A lysine on a helix of the target, an ArsR family transcriptional regulator, stood out at this site: the starting minibinder met it with a salt bridge, a hydrogen bond and nonpolar packing. The site also took in a hydrophobic patch, a pair of adjacent cysteines and an arginine-rich turn.

Target sequence: MTESSLVTDRRRAADEHTPANCTPDSRSVAVRLAALSHPARIEILKHLSASRSCCCREVVEHLDLAQSTVSQHLKILVEAGLIRFEPDRQRSRYELDRAALADVSASLAALVDSCCSGR

Starting binder, 91 residues: SLSVREQIQRFFDEVFAQPTVTQRELDAMAALEFVYDELNDEEQIDRARATILRGIREGKSSEETLDELMAAGLSDEMLEAIAEIAEAFLQ

This is the structural model for those sequences.
Amino acid sequence: MTESSLVTDRRRAADEHTPANCTPDSRSVAVRLAALSHPARIEILKHLSASRSCCCREVVEHLDLAQSTVSQHLKILVEAGLIRFEPDRQRSRYELDRAALADVSASLAALVDSCCSGR
Amino acid sequence: SLSVREQIQRFFDEVFAQPTVTQRELDAMAALEFVYDELNDEEQIDRARATILRGIREGKSSEETLDELMAAGLSDEMLEAIAEIAEAFLQ
Repeated sequence: MTESSLVTDRRRAADEHTPANCTPDSRSVAVRLAALSHPARIEILKHLSASRSCCCREVVEHLDLAQSTVSQHLKILVEAGLIRFEPDRQRSRYELDRAALADVSASLAALVDSCCSGR
Repeated sequence: SLSVREQIQRFFDEVFAQPTVTQRELDAMAALEFVYDELNDEEQIDRARATILRGIREGKSSEETLDELMAAGLSDEMLEAIAEIAEAFLQ
């Protein structure tokens, strides 16, 4: 038995409280916030809010990013539940899940109230 | 250089390695959208789409799905466009 992974053990000990004691709400908020934490993905959401839906090509043209990069960003947003994907159409369409985004906003506001309201 | 079939096979291997049907569909259909923009041939794109979605949804392998795509009656020009877009997605 070896204790040579002490750095990993320290991080693991701190993370043990977080993963083991995380409520479902904390994990859900963290996943969606992680999906939001990239400038390109924020711009994608802004573009989708101005349109009812768009295809991958429209996002490529708007952001001037490589096709594979845009596809990966859209995939991350779909997996987080922040946008929806419709694969059976002639063009693949993505649209903003406004309820999911509102839920993230409400969760963050609740966290701020809990932590910063003097309580 | 890689043949058209080999270029598409590499992309299908990456797509079919995704853990869920939805993730596989996302990658494959995004690529087909760019193919459609290059070669606006609705009939051939519809055949390619149907073949790929069937392979993903029925749990076929990447190799079996590619075999069906190669047998779907697509023109050489369409297969070359698919291969070029597939290579762009692997970067």

The binder lay on the target mainly by its second helix, which ran from the target's Lys75, Val78 and Phe85 toward its Cys56, Arg57 and Arg91. The third helix reached the target's Arg89 and Gln90, and the fifth touched its Gln67. Each design was made from, and compared with, the best one so far, called the working design. All structures and changes in binding described here were predicted by computation, and none was measured.

The first design carried Glu42→Gln/Ile85→Leu. Glu42, on the binder's third helix, had rested against the target's Gln90, while Ile85, on the fifth, had only grazed the target's Gln67. The pair ranked worse, and the model could not place the binder with confidence. The lost negative charge may have mattered near the target's arginines, but the two replacements were not separated.

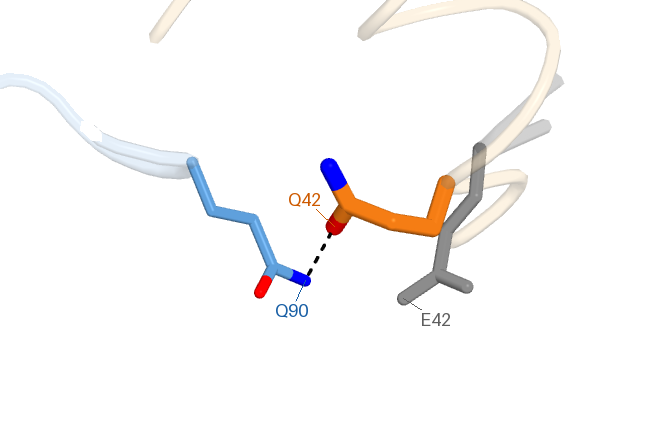
Glu42→Gln beside the target's Gln90, with the old side chain in gray, the new one in orange and the target in blue. Throughout, dashed lines are the polar contacts of just the one model drawn; some don't hold up in repeat predictions, and the text doesn't count them.

Glu25→Leu/Glu33→Ile changed the binder's second helix. Glu25 had lain against the target's Phe85 and Pro87. Glu33 had touched the target's Cys55, hydrogen-bonded to its Cys56 backbone and formed a salt bridge with its Arg91. This design was less likely to bind, by the model, and gave no reliable arrangement of the complex. An isoleucine side chain can make neither polar interaction, a plausible cause, though Leu25 may have contributed.

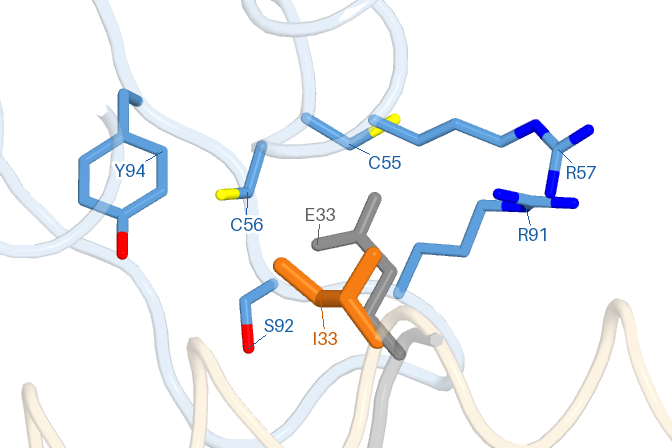
Glu33→Ile laid onto the earlier design's pose, near the target's Cys55, Cys56 and Arg91.

In Tyr36→Arg/Leu53→Ile, the binder's tyrosine had leaned on the target's Gln90 and Arg91, and its leucine had brushed the target's Pro87 and Asp88. Together the replacements were predicted to be harmful. The binder's position became uncertain, perhaps because the new arginine was repelled by an already positive stretch of the target, although the share of each replacement is unknown.

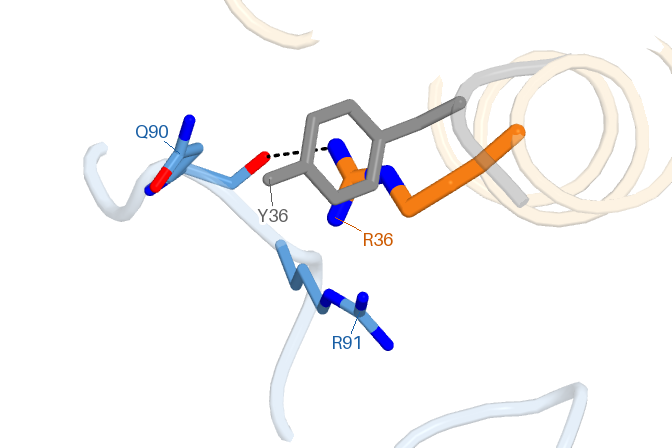
Tyr36→Arg with the target's Gln90 and Arg91.

Glu42→Asn altered only the binder residue that rested on the target's Gln90. It ranked lower, with no dependable model of the contacts. Asparagine is both shorter than glutamate and uncharged, so either reach or charge could have been missed.

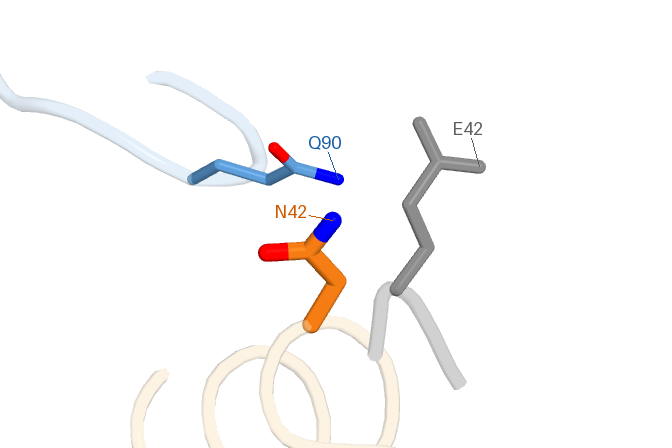
Glu42→Asn next to the target's Gln90.

Glu42→Lys put a long, positive side chain at that same contact with the target's Gln90. It was predicted to weaken binding, and again the complex was poorly defined. Glutamine, asparagine and lysine all remove the negative charge, which suggests that an acid suited this position near the target's Arg89 and Arg91.

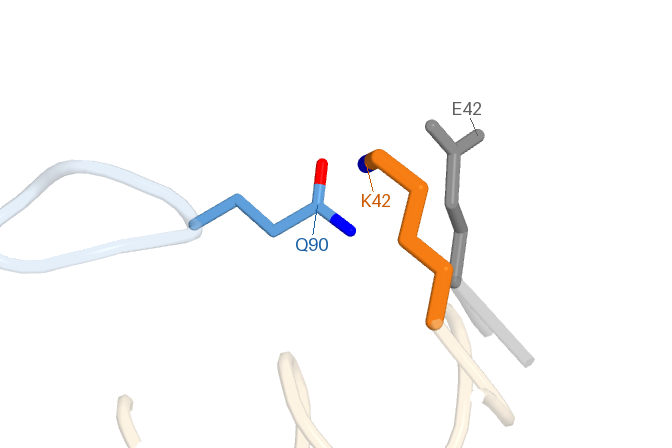
Glu42→Lys next to the target's Gln90.

Leu26→Ile reshaped a residue of the binder's second helix that sat against the target's Lys75, Val78, Phe85 and Tyr94. It ranked better and became the working design. Isoleucine kept the same neighbours. Elsewhere, the binder's Phe89 gained contact with the target's Ser68, while its Gln23 and Met29 let go of the target's Glu79 and Pro87, respectively. Isoleucine branches closer to the backbone and may have seated the helix better on this hydrophobic patch, but the contacts alone do not show why.

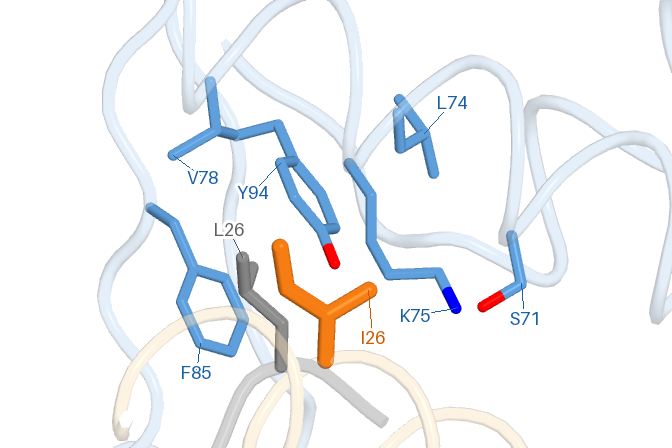
Leu26→Ile among the target's Lys75, Val78, Phe85 and Tyr94.

Ile26→Leu/Phe89→Leu restored leucine at that patch and replaced a ring on the binder's fifth helix that had covered the target's Gln67, Ser68 and Ser71. The model judged this design less likely to bind. The binder's Leu26 did not reach the target's Tyr94, and its Leu89 found no lasting partner. Undoing the earlier replacement probably cost something, and losing the broad aromatic face may have added to it.

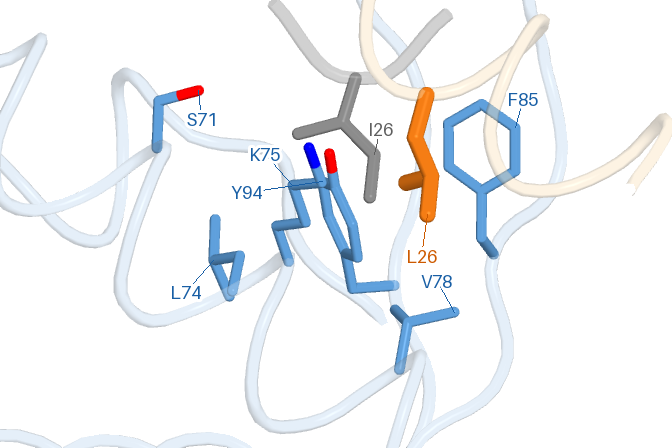
Ile26→Leu with the target's Lys75, Val78, Phe85 and Tyr94.

Asp27→Glu/Glu33→Asn involved two acids on the binder's second helix. Asp27 had hydrogen-bonded to the target's Ser71 and lain along its Lys75 in a salt bridge. In the working design, Glu33 bonded to the backbone of the target's Cys56, Arg57 and Ser92, and to that serine's side chain. The design ranked far worse and could not be placed reliably. Asparagine is probably too short to stand in for a carboxylate reaching into the target's backbone, and it also lacks the charge.

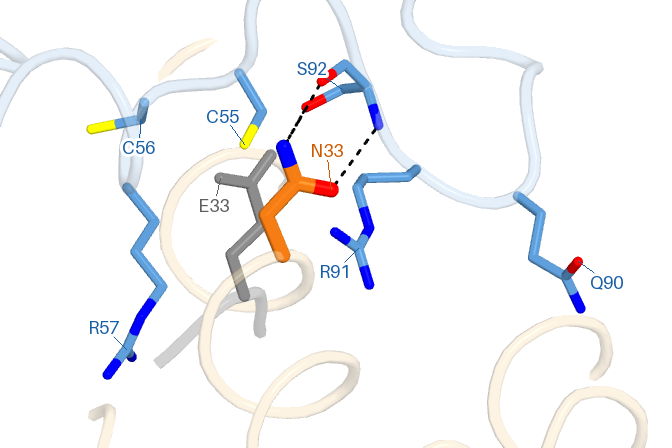
Glu33→Asn near the target's Cys56, Arg57 and Ser92.

Asp27→Glu was then made alone, lengthening the binder's acid that engaged the target's Ser71 and Lys75. It was predicted to be harmful. Glutamate kept the salt bridge but lost the bond to the serine and the close fit along the lysine, so the shorter acid apparently matched their spacing better. The drop was smaller than for the preceding pair, pointing to Glu33→Asn as the source of the extra loss there.

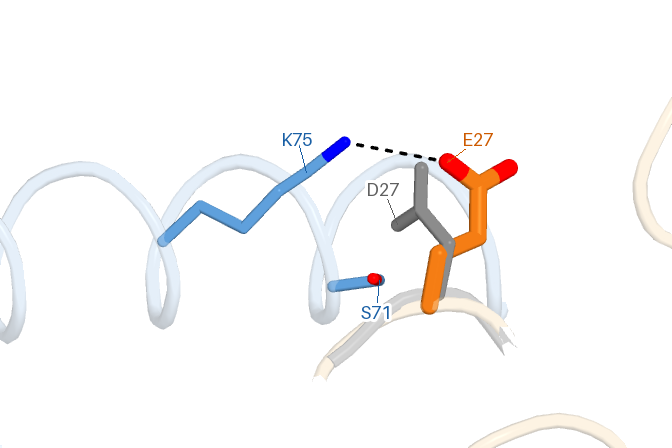
Asp27→Glu with the target's Ser71 and Lys75.

Glu14→Tyr fell on the binder's first helix, where the glutamate had made no persistent contact with the target. This design ranked higher and was carried forward. The tyrosine just reached the target's Gln72 and Lys75, while the binder's Asp37 stopped packing against the target's Arg57. A large ring might shelter the edge of the interface, but such light contact does not really explain the gain.

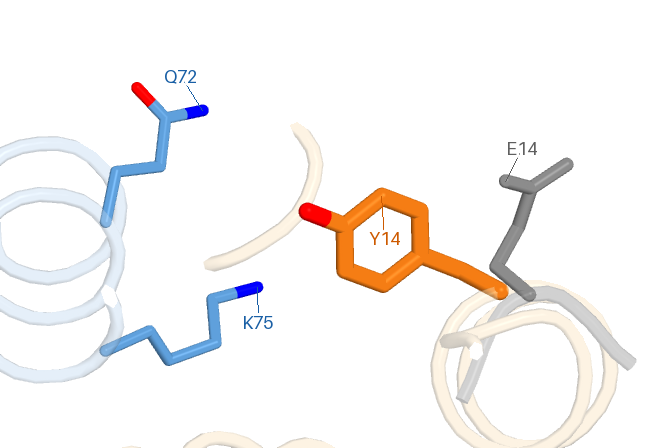
Glu14→Tyr near the target's Gln72 and Lys75.

Ala30→Ser added a hydroxyl to a small residue of the binder's second helix that touched the target's Cys56. The replacement was predicted to be harmless, ranking about the same, and the working design kept alanine. Serine held the cysteine contact and added a hydrogen bond to the target's Ser71. That bond may only have repaid the cost of taking the hydroxyl out of water.

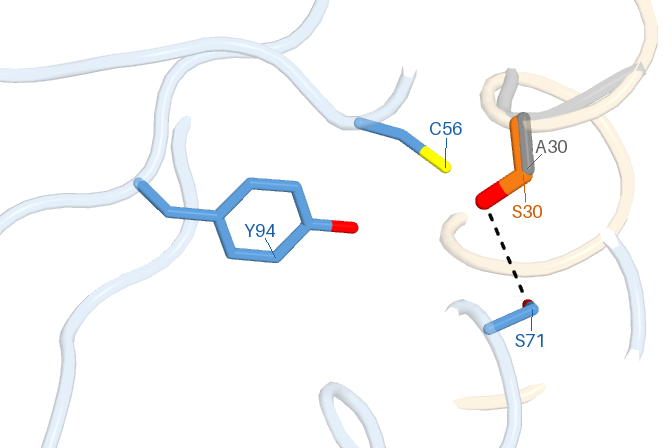
Ala30→Ser with the target's Cys56, Ser71 and Tyr94.

Ile26→Met/Phe34→Met exchanged the binder's isoleucine at the hydrophobic patch and a second-helix ring that spanned the target's Arg57, Val60 and Gln67. Binding was predicted to weaken. The binder's Met26 kept the patch and also reached the target's Leu74, but its Met34 retained only the target's Gln67. A flexible chain probably covered this surface less well than a flat ring, though either methionine could have been responsible.

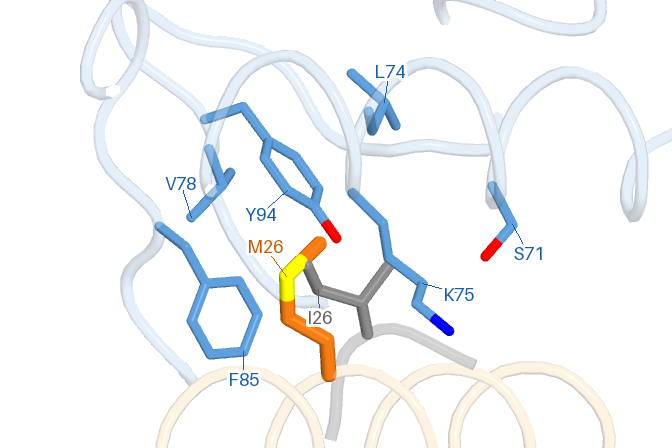
Ile26→Met among the target's Leu74, Lys75, Val78, Phe85 and Tyr94.

Ile26→Leu/Phe34→Ile put branched side chains at the same two binder positions, one on the patch and the other over the target's Arg57, Val60 and Gln67. It ranked far lower. Leucine kept the patch contacts, while the new isoleucine touched only the target's Gln67, and the binder's Asp27 lost its bond to the target's Ser71. Both designs without the ring gave up the target's Arg57 and Val60 at this position, suggesting that its breadth mattered, though it was never replaced alone.

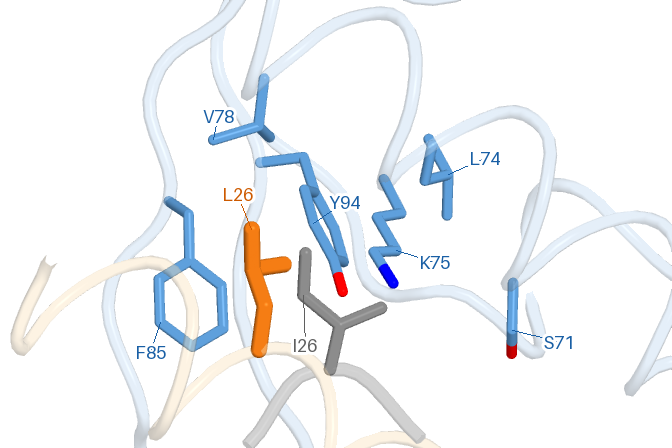
Ile26→Leu with the target's Ser71, Lys75, Val78, Phe85 and Tyr94.

In Ala31→Val/Arg49→Gln, the alanine on the binder's second helix had skimmed the target's Gln67, and the arginine on its third had hydrogen-bonded to the backbone of the target's Arg89. The pair was predicted to be helpful, and both replacements entered the working design. Each new residue kept its predecessor's contact. Salt bridges appeared from the binder's Asp37 to the target's Arg91 and from the binder's Glu42 to the target's Arg89, and the binder's Ala30 backbone bonded to the target's Gln67. Glutamine may have preserved the hydrogen bond while easing repulsion from those arginines, but valine's part cannot be separated out.

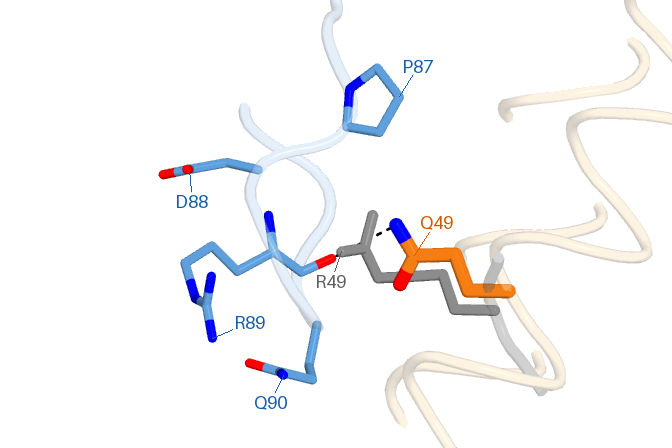
Arg49→Gln beside the target's Pro87, Asp88, Arg89 and Gln90.

Ile26→Leu/Glu33→Tyr changed the binder's residue on the hydrophobic patch along with the glutamate that bonded to the backbone of the target's Cys56, Arg57 and Ser92. By the model, this design was far less likely to bind, and no trustworthy complex emerged. Leucine had already ranked below isoleucine, and a bulky, neutral tyrosine probably could not reproduce the carboxylate's hydrogen bonds.

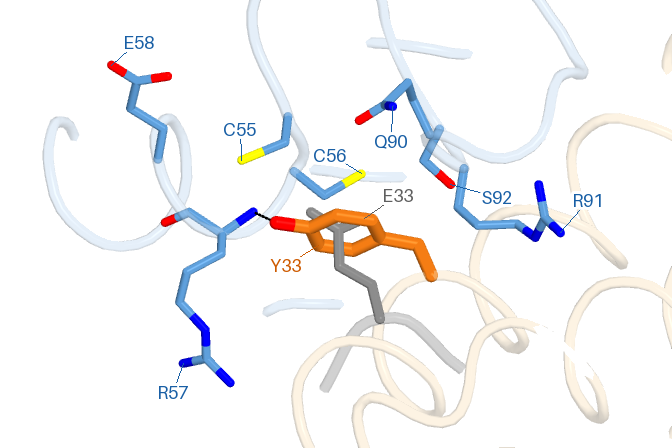
Glu33→Tyr near the target's Cys55, Cys56, Arg57, Arg91 and Ser92.

Glu33→Val replaced only that glutamate, which also lay against the target's Cys55 and Arg91. It ranked far worse, leaving the binder's placement unresolved. Here the loss belonged to one position. Valine's side chain is short and cannot hydrogen-bond, and the results with isoleucine, asparagine and tyrosine also fit a need for a long, slender acid.

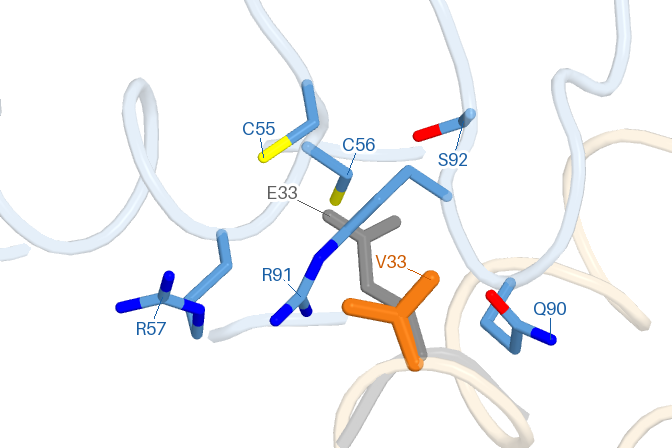
Glu33→Val laid onto the earlier design's pose, near the target's Cys56, Arg57 and Ser92.

The best design overall carried Glu14→Tyr/Leu26→Ile/Ala31→Val/Arg49→Gln. It ranked far better than the start, and its interface was predicted with confidence.

Final binder: SLSVREQIQRFFDYVFAQPTVTQREIDAMAVLEFVYDELNDEEQIDRAQATILRGIREGKSSEETLDELMAAGLSDEMLEAIAEIAEAFLQ

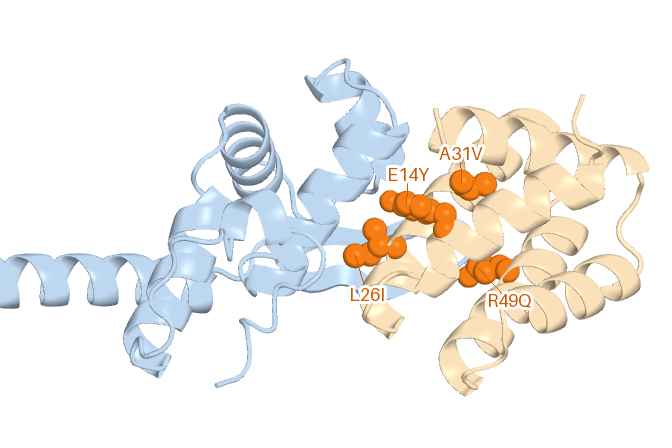
The whole final complex, with the target in pale blue, the binder in pale orange and the side chains that differ from the start as orange spheres.

The predictions favored a binder whose second helix carried the interface. The clearest preference was for glutamate at position 33, bonded to the backbone of the target's Cys56, Arg57 and Ser92. They also favored isoleucine at 26 on the hydrophobic patch, and the short aspartate at 27 between the target's Ser71 and Lys75. Phenylalanines at 34 and 89 appeared useful, on evidence from paired replacements only, while position 30 accepted alanine or serine.

Around the target's arginines, the favored design had acids at binder positions 37 and 42 and a neutral glutamine at 49, the last tested only together with valine at 31. Tyrosine was preferred to glutamate at 14, on the rim. The predictions argued against replacing the binder's Glu33, lengthening its Asp27, trading its interface phenylalanines for aliphatic side chains, and removing negative or adding positive charge near the target's Arg89 and Arg91.